Client: What chemical problem does this site pose for a nanobody? The target is a divalent cation tolerance protein from Streptomycetaceae.

The target sequence is: MSDEARILTVLTTTDDEAKARELAAGAIRQRVAACAQISAPVTSVYRWEGEVQSDPEWQVLFKTGEARYDDLEAYIRQAHDYDVPEIIATRVVRGGADYLAWVVEETSAPGT

The starting nanobody is: EVQLVESGGGLVQAGGSLRLSCVASGITISDNLMAWYRQPPGNERDWVATILNDNPNYADSVKGRFTVSRDNAKNTLYLQMNSLEPEDTATYYCWDTYNRIWGQGTLVTVSS

The predicted pose of the binder on its target:
């Protein structure tokens, strides 16, 4: 498989469904992601100040070109209400060619 | 012609201040995620600040010293840099995330 048009999935989380919707819609509007999927609520389990916490959150999964990662991260940091938001990327190693091409097209400059 | 043109860079003593401008032509930047980046000599381009809907965000290294703003009537993005330090020496670039356009850059040199 060629590495030329590398695609990432990028994950963030929030404790507010309305914020999840805002994060998703804004990323598409700014063309820093081609699409975003918002999960049903998940349970986040983690340690904080010596105590194990268990809280509901919503995941937002973005699809974007690797070349746009820095722009997407900047958008998420701008729009997110956490001081240190979860932002992690996973490389897509294979995918349907038409779909991957669409991701690249939707994250390109307008009018191109 | 579509472009971003930075100005206001120069040589300044440590502790001093500069105000950078980025004038957009051929596009309207008021609804776009706009950013400032900087490239120190011999280094990679680093994120400095973003602004979306008059809500700014800053890199930790510049918080409290730099202020990003824009004047939509003048189609201009600003960066007010106060309490400058030698490590702020860099070429500063304006970025329009939506249109994927860089400015040409303006050099800031901070001497001891």
């Amino acid at each position: 498989m060629s590495d030329e048009a590398r695609i990432l999935t990028v994950l963030t989380t929030t404790d507010d469904e309305a914020k999840a919707r805002e994060l998703a819609a804004g990323a598409i509007r700014q063309r820093v992601a081609a699409c975003a999927q918002i999960s049903a609520p998940v349970t986040s389990v983690y340690r904080w100040e010596g105590e194990v916490q268990s809280d509901p959150e919503w995941q937002v999964l973005f699809k974007t070109g690797e070349a746009r990662y820095d722009d997407l991260e900047a958008y998420i940091r701008q729009a997110h209400d956490y001081d240190v938001p979860e932002i992690i990327a996973t490389r897509v190693v294979r995918g349907g060619a038409d779909y991957l091409a669409w991701v690249v097209e939707e994250t390109s400059a307008p009018g191109t | 012609e579509v472009q971003l043109v930075e100005s206001g860079g120069g040589l300044v003593q440590a502790g001093g201040s500069l105000r950078l401008s980025c004038v957009a032509s051929g596009i309207t930047i008021s609804d776009n995620l706009m950013a400032w980046y900087r490239q120190p000599p011999g280094n990679e381009r680093d994120w400095v600040a973003t602004i979306l809907n008059d809500n700014p965000n800053y890199a930790d290294s510049v918080k409290g010293r730099f202020t990003v703003s824009r004047d939509n009537a003048k189609n201009t993005l600003y960066l007010q840099m106060n309490s400058l330090e030698p490590e702020d020496t860099a070429t500063y670039y304006c970025w329009d995330t939506y249109n994927r356009i860089w400015g040409q850059g303006t050099l800031v040199t901070v001497s001891s």

Consultant: The site is largely helical and polar, with arginines, glutamines and an aspartate around a few nonpolar surfaces. A binder must replace the water around those groups with suitable partners. Every structure and binding outcome here is a computer prediction, not a measurement. Numbering is sequential along each chain, with no antibody scheme, and the template means the best design so far.

Client: Is this binder improved by D31->E in its CDR1?

Consultant: It appears not; predicted binding is about the same. Either residue hydrogen-bonds to target Q30 through its own backbone, which probably explains why side-chain length matters little. Binder Y98 loses contact with target R29 at no evident cost. The starting design remains the template.

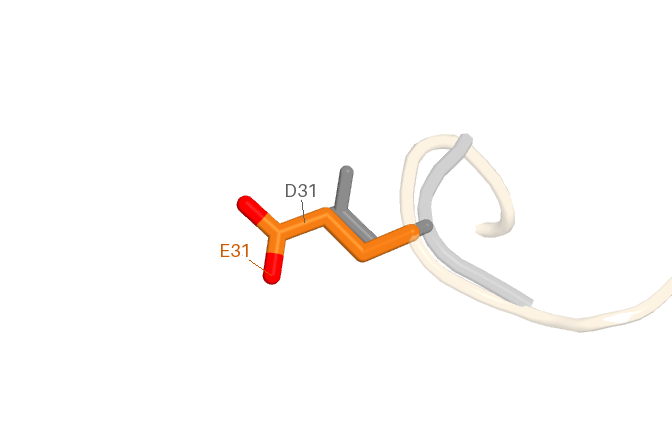
D31->E, with no target residue near enough to draw; close-ups show old side chains in gray, new ones in orange and target residues in blue. These views use one predicted model apiece and draw its polar contacts as dashes; the discussion ignores those that don't recur across predictions.

Client: Would N99->G, in CDR3, make a stronger or a weaker candidate?

Consultant: Weaker, by prediction. Asparagine only grazes target A109 and P110, yet with glycine the binder cannot be placed reliably. Such light contacts hardly explain that, though glycine may loosen the loop. N99 stays.

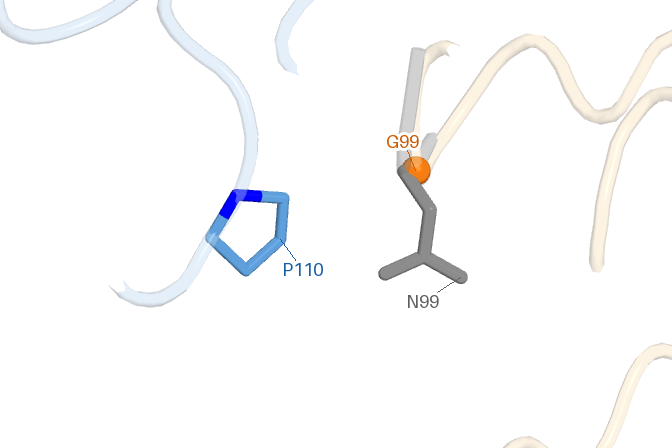
N99->G beside target P110.

Client: If we swap in N99->Y, does the binder hold on any differently?

Consultant: Yes, it is predicted to hold on better. Tyrosine rests against target P110 where asparagine made glancing contact, and aromatic rings often pair well with proline. Binder R100 also gains a salt bridge to target D71, while binder Y98 leaves target R29. This variant becomes the template.

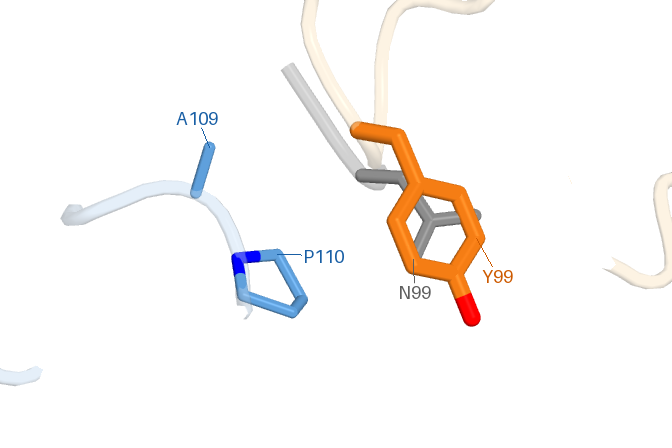
N99->Y with target A109 and P110.

Client: Does Y98->P, next door, damage the interface?

Consultant: No, it is predicted to benefit binding. Tyrosine touches target Q30, R31 and P110; proline keeps only Q30, and binder T97 stops leaning on target D71. Lost contacts don't explain a gain, but proline may stiffen CDR3 in a useful shape. P98 is carried forward.

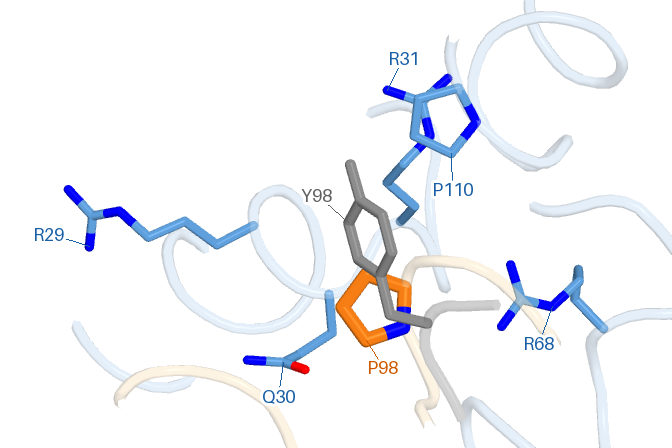
Y98->P among target R29, Q30, R31, R68 and P110.

Client: Which better describes P98->R: a stronger binder than the template, or a weaker one?

Consultant: A weaker one, as modelled. Arginine keeps the contact with target Q30 and adds a hydrogen bond to the backbone of target R29, and binder T97 meets target D71 again. I would infer that losing proline's rigidity, or adding positive charge near the target's arginines, outweighs those gains. We keep P98.

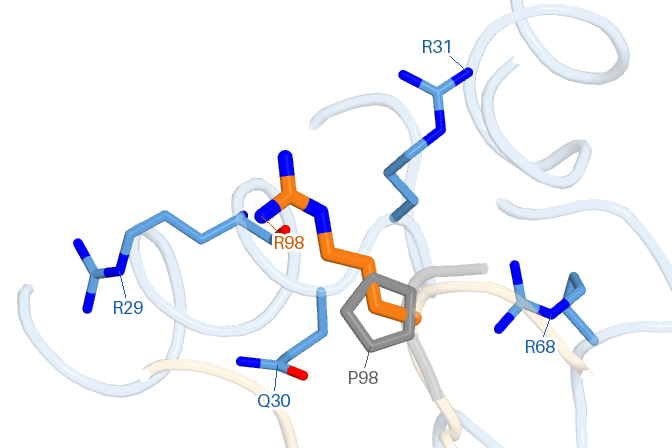
P98->R among target R29, Q30, R31 and R68.

Client: Is the binder improved by N55->F in CDR2?

Consultant: It appears not; predicted binding worsens greatly. The backbone of N55 hydrogen-bonds to target Q78, whereas the phenylalanine variant has no dependable placement. A bulky ring may be incompatible with the local loop shape. N55 stays.

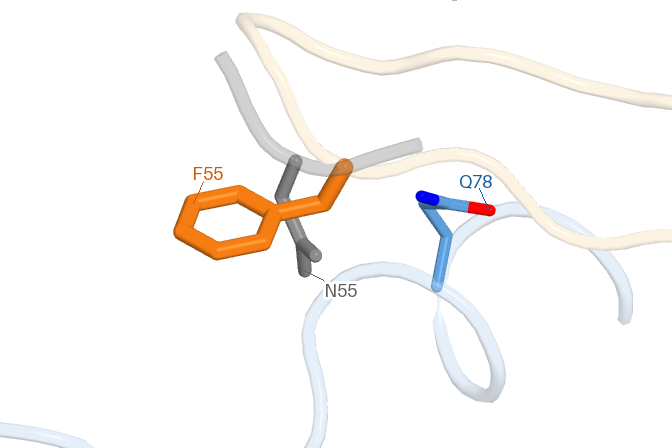
N55->F near target Q78.

Client: Would L33->M in CDR1, together with N57->K in CDR2, give a stronger or a weaker candidate?

Consultant: Stronger, the prediction suggests. Methionine keeps leucine's backbone hydrogen bond to target Q30 and its contacts with Y75 and Q78, and also nestles against Q30 and A74. N57 hydrogen-bonds to target Q78, while lysine bonds to the backbone of both R77 and Q78, still lying along Q78. Binder T50 trades its hydrogen bond to Q78 for simple contact.

Flexible methionine may fit the helix surface better, and lysine suits exposed carbonyls near a helix's end. Both enter the template, and neither can be credited alone.

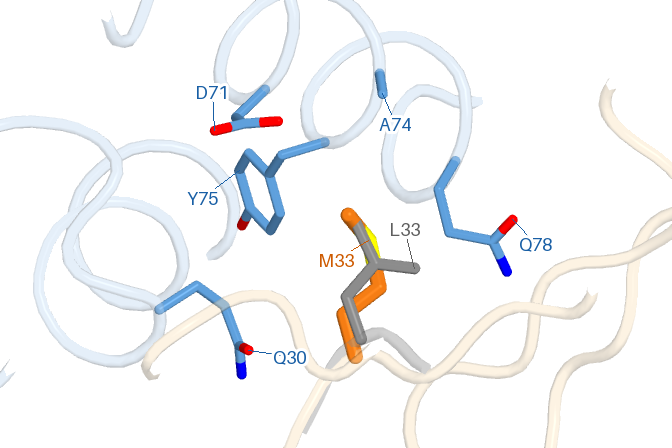
L33->M with target Q30, D71, A74, Y75 and Q78.

Client: If we swap in T50->F in CDR2, does the hold change?

Consultant: Yes, the modelled hold is far weaker. Threonine sits against target Q78; phenylalanine meets target A74 instead, and binder M33 loses its side-chain contact with target Q30. The ring probably crowds a space suited to something small. T50 stays.

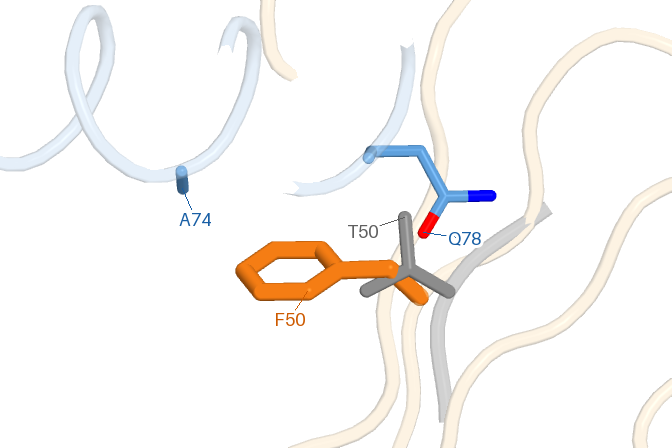
T50->F with target A74 and Q78.

Client: Can you tell me whether Y99->W damages the interface?

Consultant: No, predicted binding holds about level. Tryptophan lies against target P110 just as tyrosine does, suggesting that an aromatic face matters and extra size adds little. The template keeps Y99.

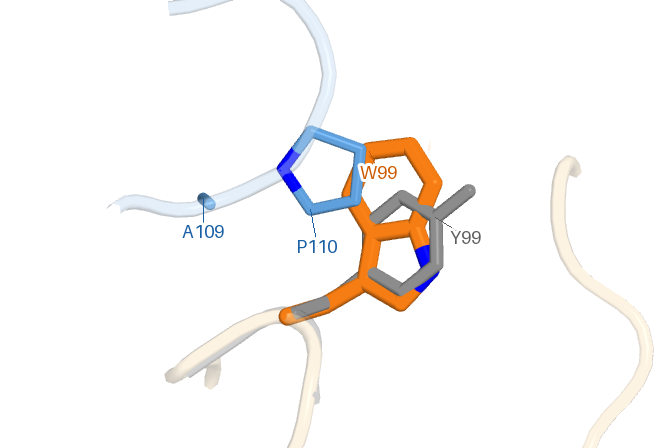
Y99->W with target A109 and P110.

Client: Is the T97->N variant, in CDR3, a stronger binder than the template, or a weaker one?

Consultant: A weaker one, by prediction. Threonine's backbone hydrogen-bonds to target R68. Asparagine bonds to R68 and to the backbone of target Q30, but the binder shifts. Its M33 trades side-chain contacts with target Q30, A74 and Y75 for V32 and D71, and its Y37 reaches target P110. The new bonds seemingly don't repay that rearrangement, so T97 stays.

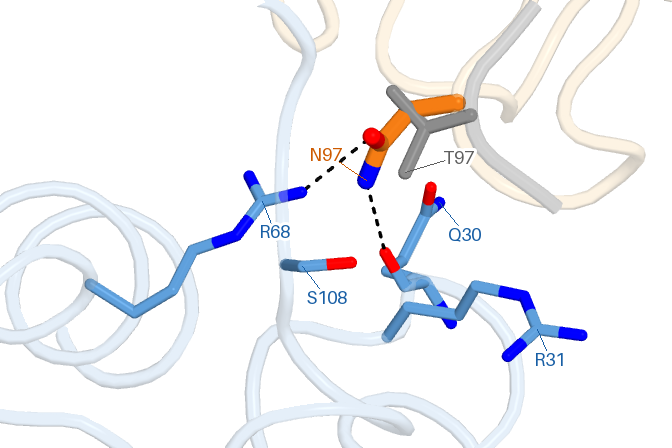
T97->N with target Q30, R31, R68 and S108, the old binder laid onto the new pose.

Client: Is the binder improved by N55->D?

Consultant: It appears not; the predicted outcome hardly changes. Aspartate is about asparagine's size and keeps the backbone hydrogen bond to target Q78, although binder K57 loses its bond to target R77. Set beside phenylalanine, this suggests that shape matters more than charge here. We keep N55.

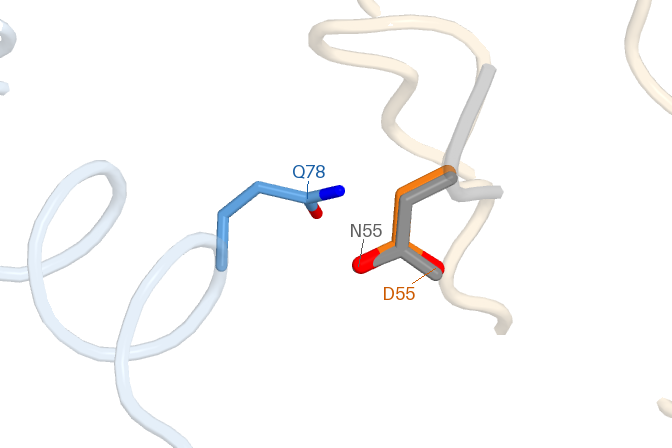
N55->D near target Q78.

Client: Would K57->E make a stronger or a weaker candidate?

Consultant: Weaker, as computed. Glutamate still lies along target Q78, but lysine's hydrogen bonds to the backbone of R77 and Q78 are gone. A carboxylate cannot donate to carbonyl oxygens, which plausibly explains the decline. K57 stays.

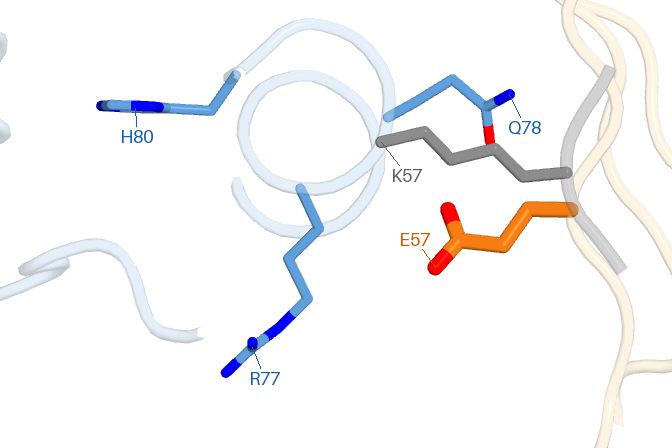
K57->E with target R77, Q78 and H80.

Client: If we swap in L52->I in CDR2, does the binder hold on any differently?

Consultant: Yes, it is expected to hold less well. Both residues touch target Y75 and Q78, so the contacts don't explain it. Isoleucine branches closer to the backbone and may fit less comfortably. L52 stays.

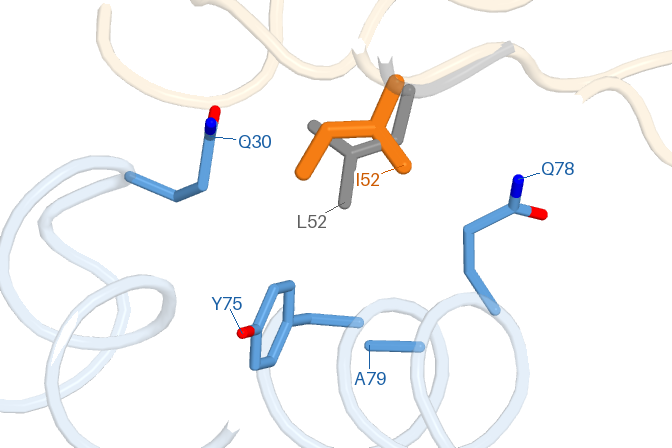
L52->I with target Q30, Y75, Q78 and A79.

Client: Do K57->Y and R100->V together damage the interface?

Consultant: Yes, predicted binding suffers badly. In the template, K57 bonds to the target backbone at R77 and Q78. R100, in CDR3, forms its salt bridge with target D71 and lies against target R68 despite their like charges. The variant has no trustworthy binding position. Removing both charged anchors may be responsible, but the mutations' effects can't be separated, and neither is kept.

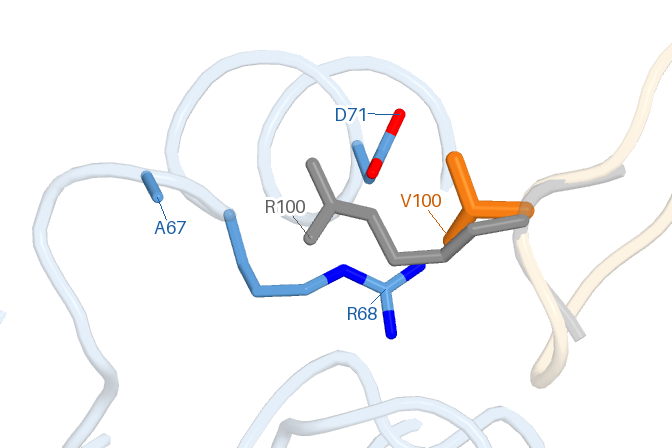
R100->V with target A67, R68 and D71, the variant laid onto the earlier design's pose.

Client: Which better describes P98->A with R100->L: stronger than the template, or weaker?

Consultant: Weaker, in the prediction. Alanine touches target Q30 as proline does. Leucine contacts target R68 and A109, removing the like-charge pairing but also the salt bridge to D71, and binder K57 loses its bond to target R77. The lost bridge, a looser loop or both could be the cause. The template is unchanged.

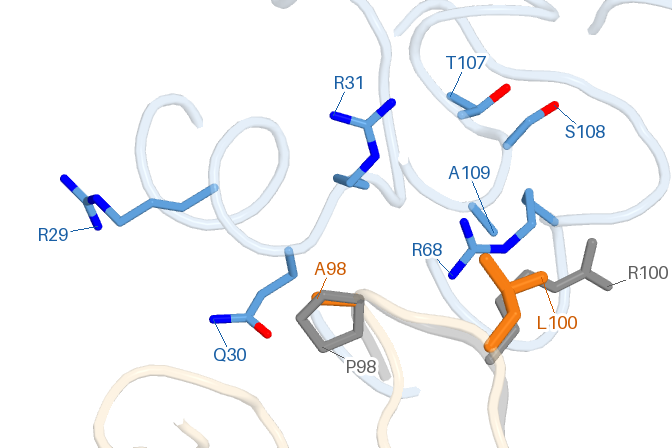
R100->L and P98->A with target R29, Q30, R31, R68, T107, S108 and A109.

Client: Is the binder improved by M33->R?

Consultant: It appears not; predicted binding worsens sharply. Methionine fits among target Q30, A74, Y75 and Q78, with a backbone hydrogen bond to Q30, while the arginine variant cannot be positioned with confidence. A large charged group probably suits this partly nonpolar patch poorly. M33 stays.

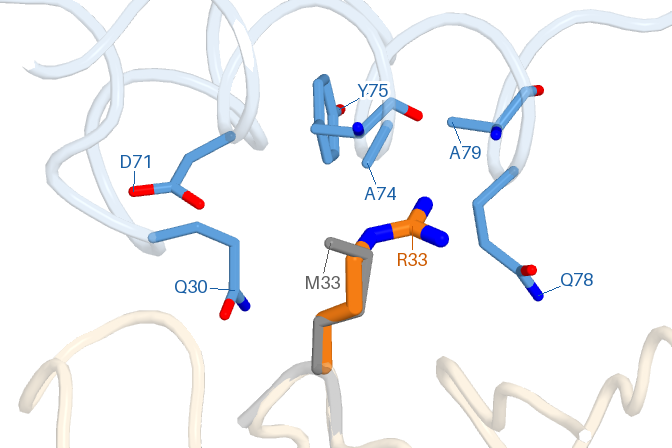
M33->R with target Q30, D71, A74, Y75, Q78 and A79, the variant laid onto the earlier design's pose.

Client: Which design comes out best overall?

Consultant: The one carrying L33->M, N57->K, Y98->P and N99->Y. It is predicted to bind far better than the starting design, with moderate confidence in its interface.

Its sequence is: EVQLVESGGGLVQAGGSLRLSCVASGITISDNMMAWYRQPPGNERDWVATILNDNPKYADSVKGRFTVSRDNAKNTLYLQMNSLEPEDTATYYCWDTPYRIWGQGTLVTVSS

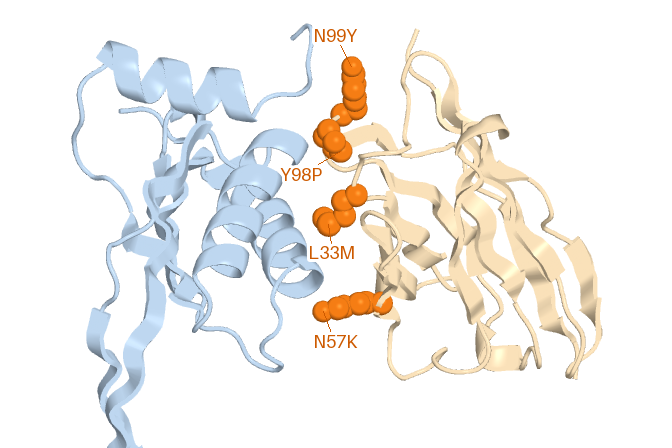
The final complex, with the target in pale blue, the binder in pale orange and side chains that differ from the start as orange spheres.

Client: So what does this target want from a binder?

Consultant: The predictions favor a close fit around target Q30, Y75 and Q78. On the binder, that means a flexible nonpolar residue such as methionine at 33, small threonine at 50, leucine at 52 and a donor such as lysine at 57. Positions 31 and 55 bond through their backbones and tolerate conservative swaps.

In CDR3, they favor threonine at 97, its backbone bonded to target R68, proline at 98 and an aromatic at 99 against target P110. Arginine at 100, paired with target D71, looks worth keeping, though it is only ever replaced alongside another mutation.

They disfavor bulky rings at 50 and 55, arginine at 33 or 98, isoleucine at 52, glutamate at 57 and glycine at 99. As asparagine at 97 suggests, an extra hydrogen bond is a poor trade if it unsettles the surrounding fit.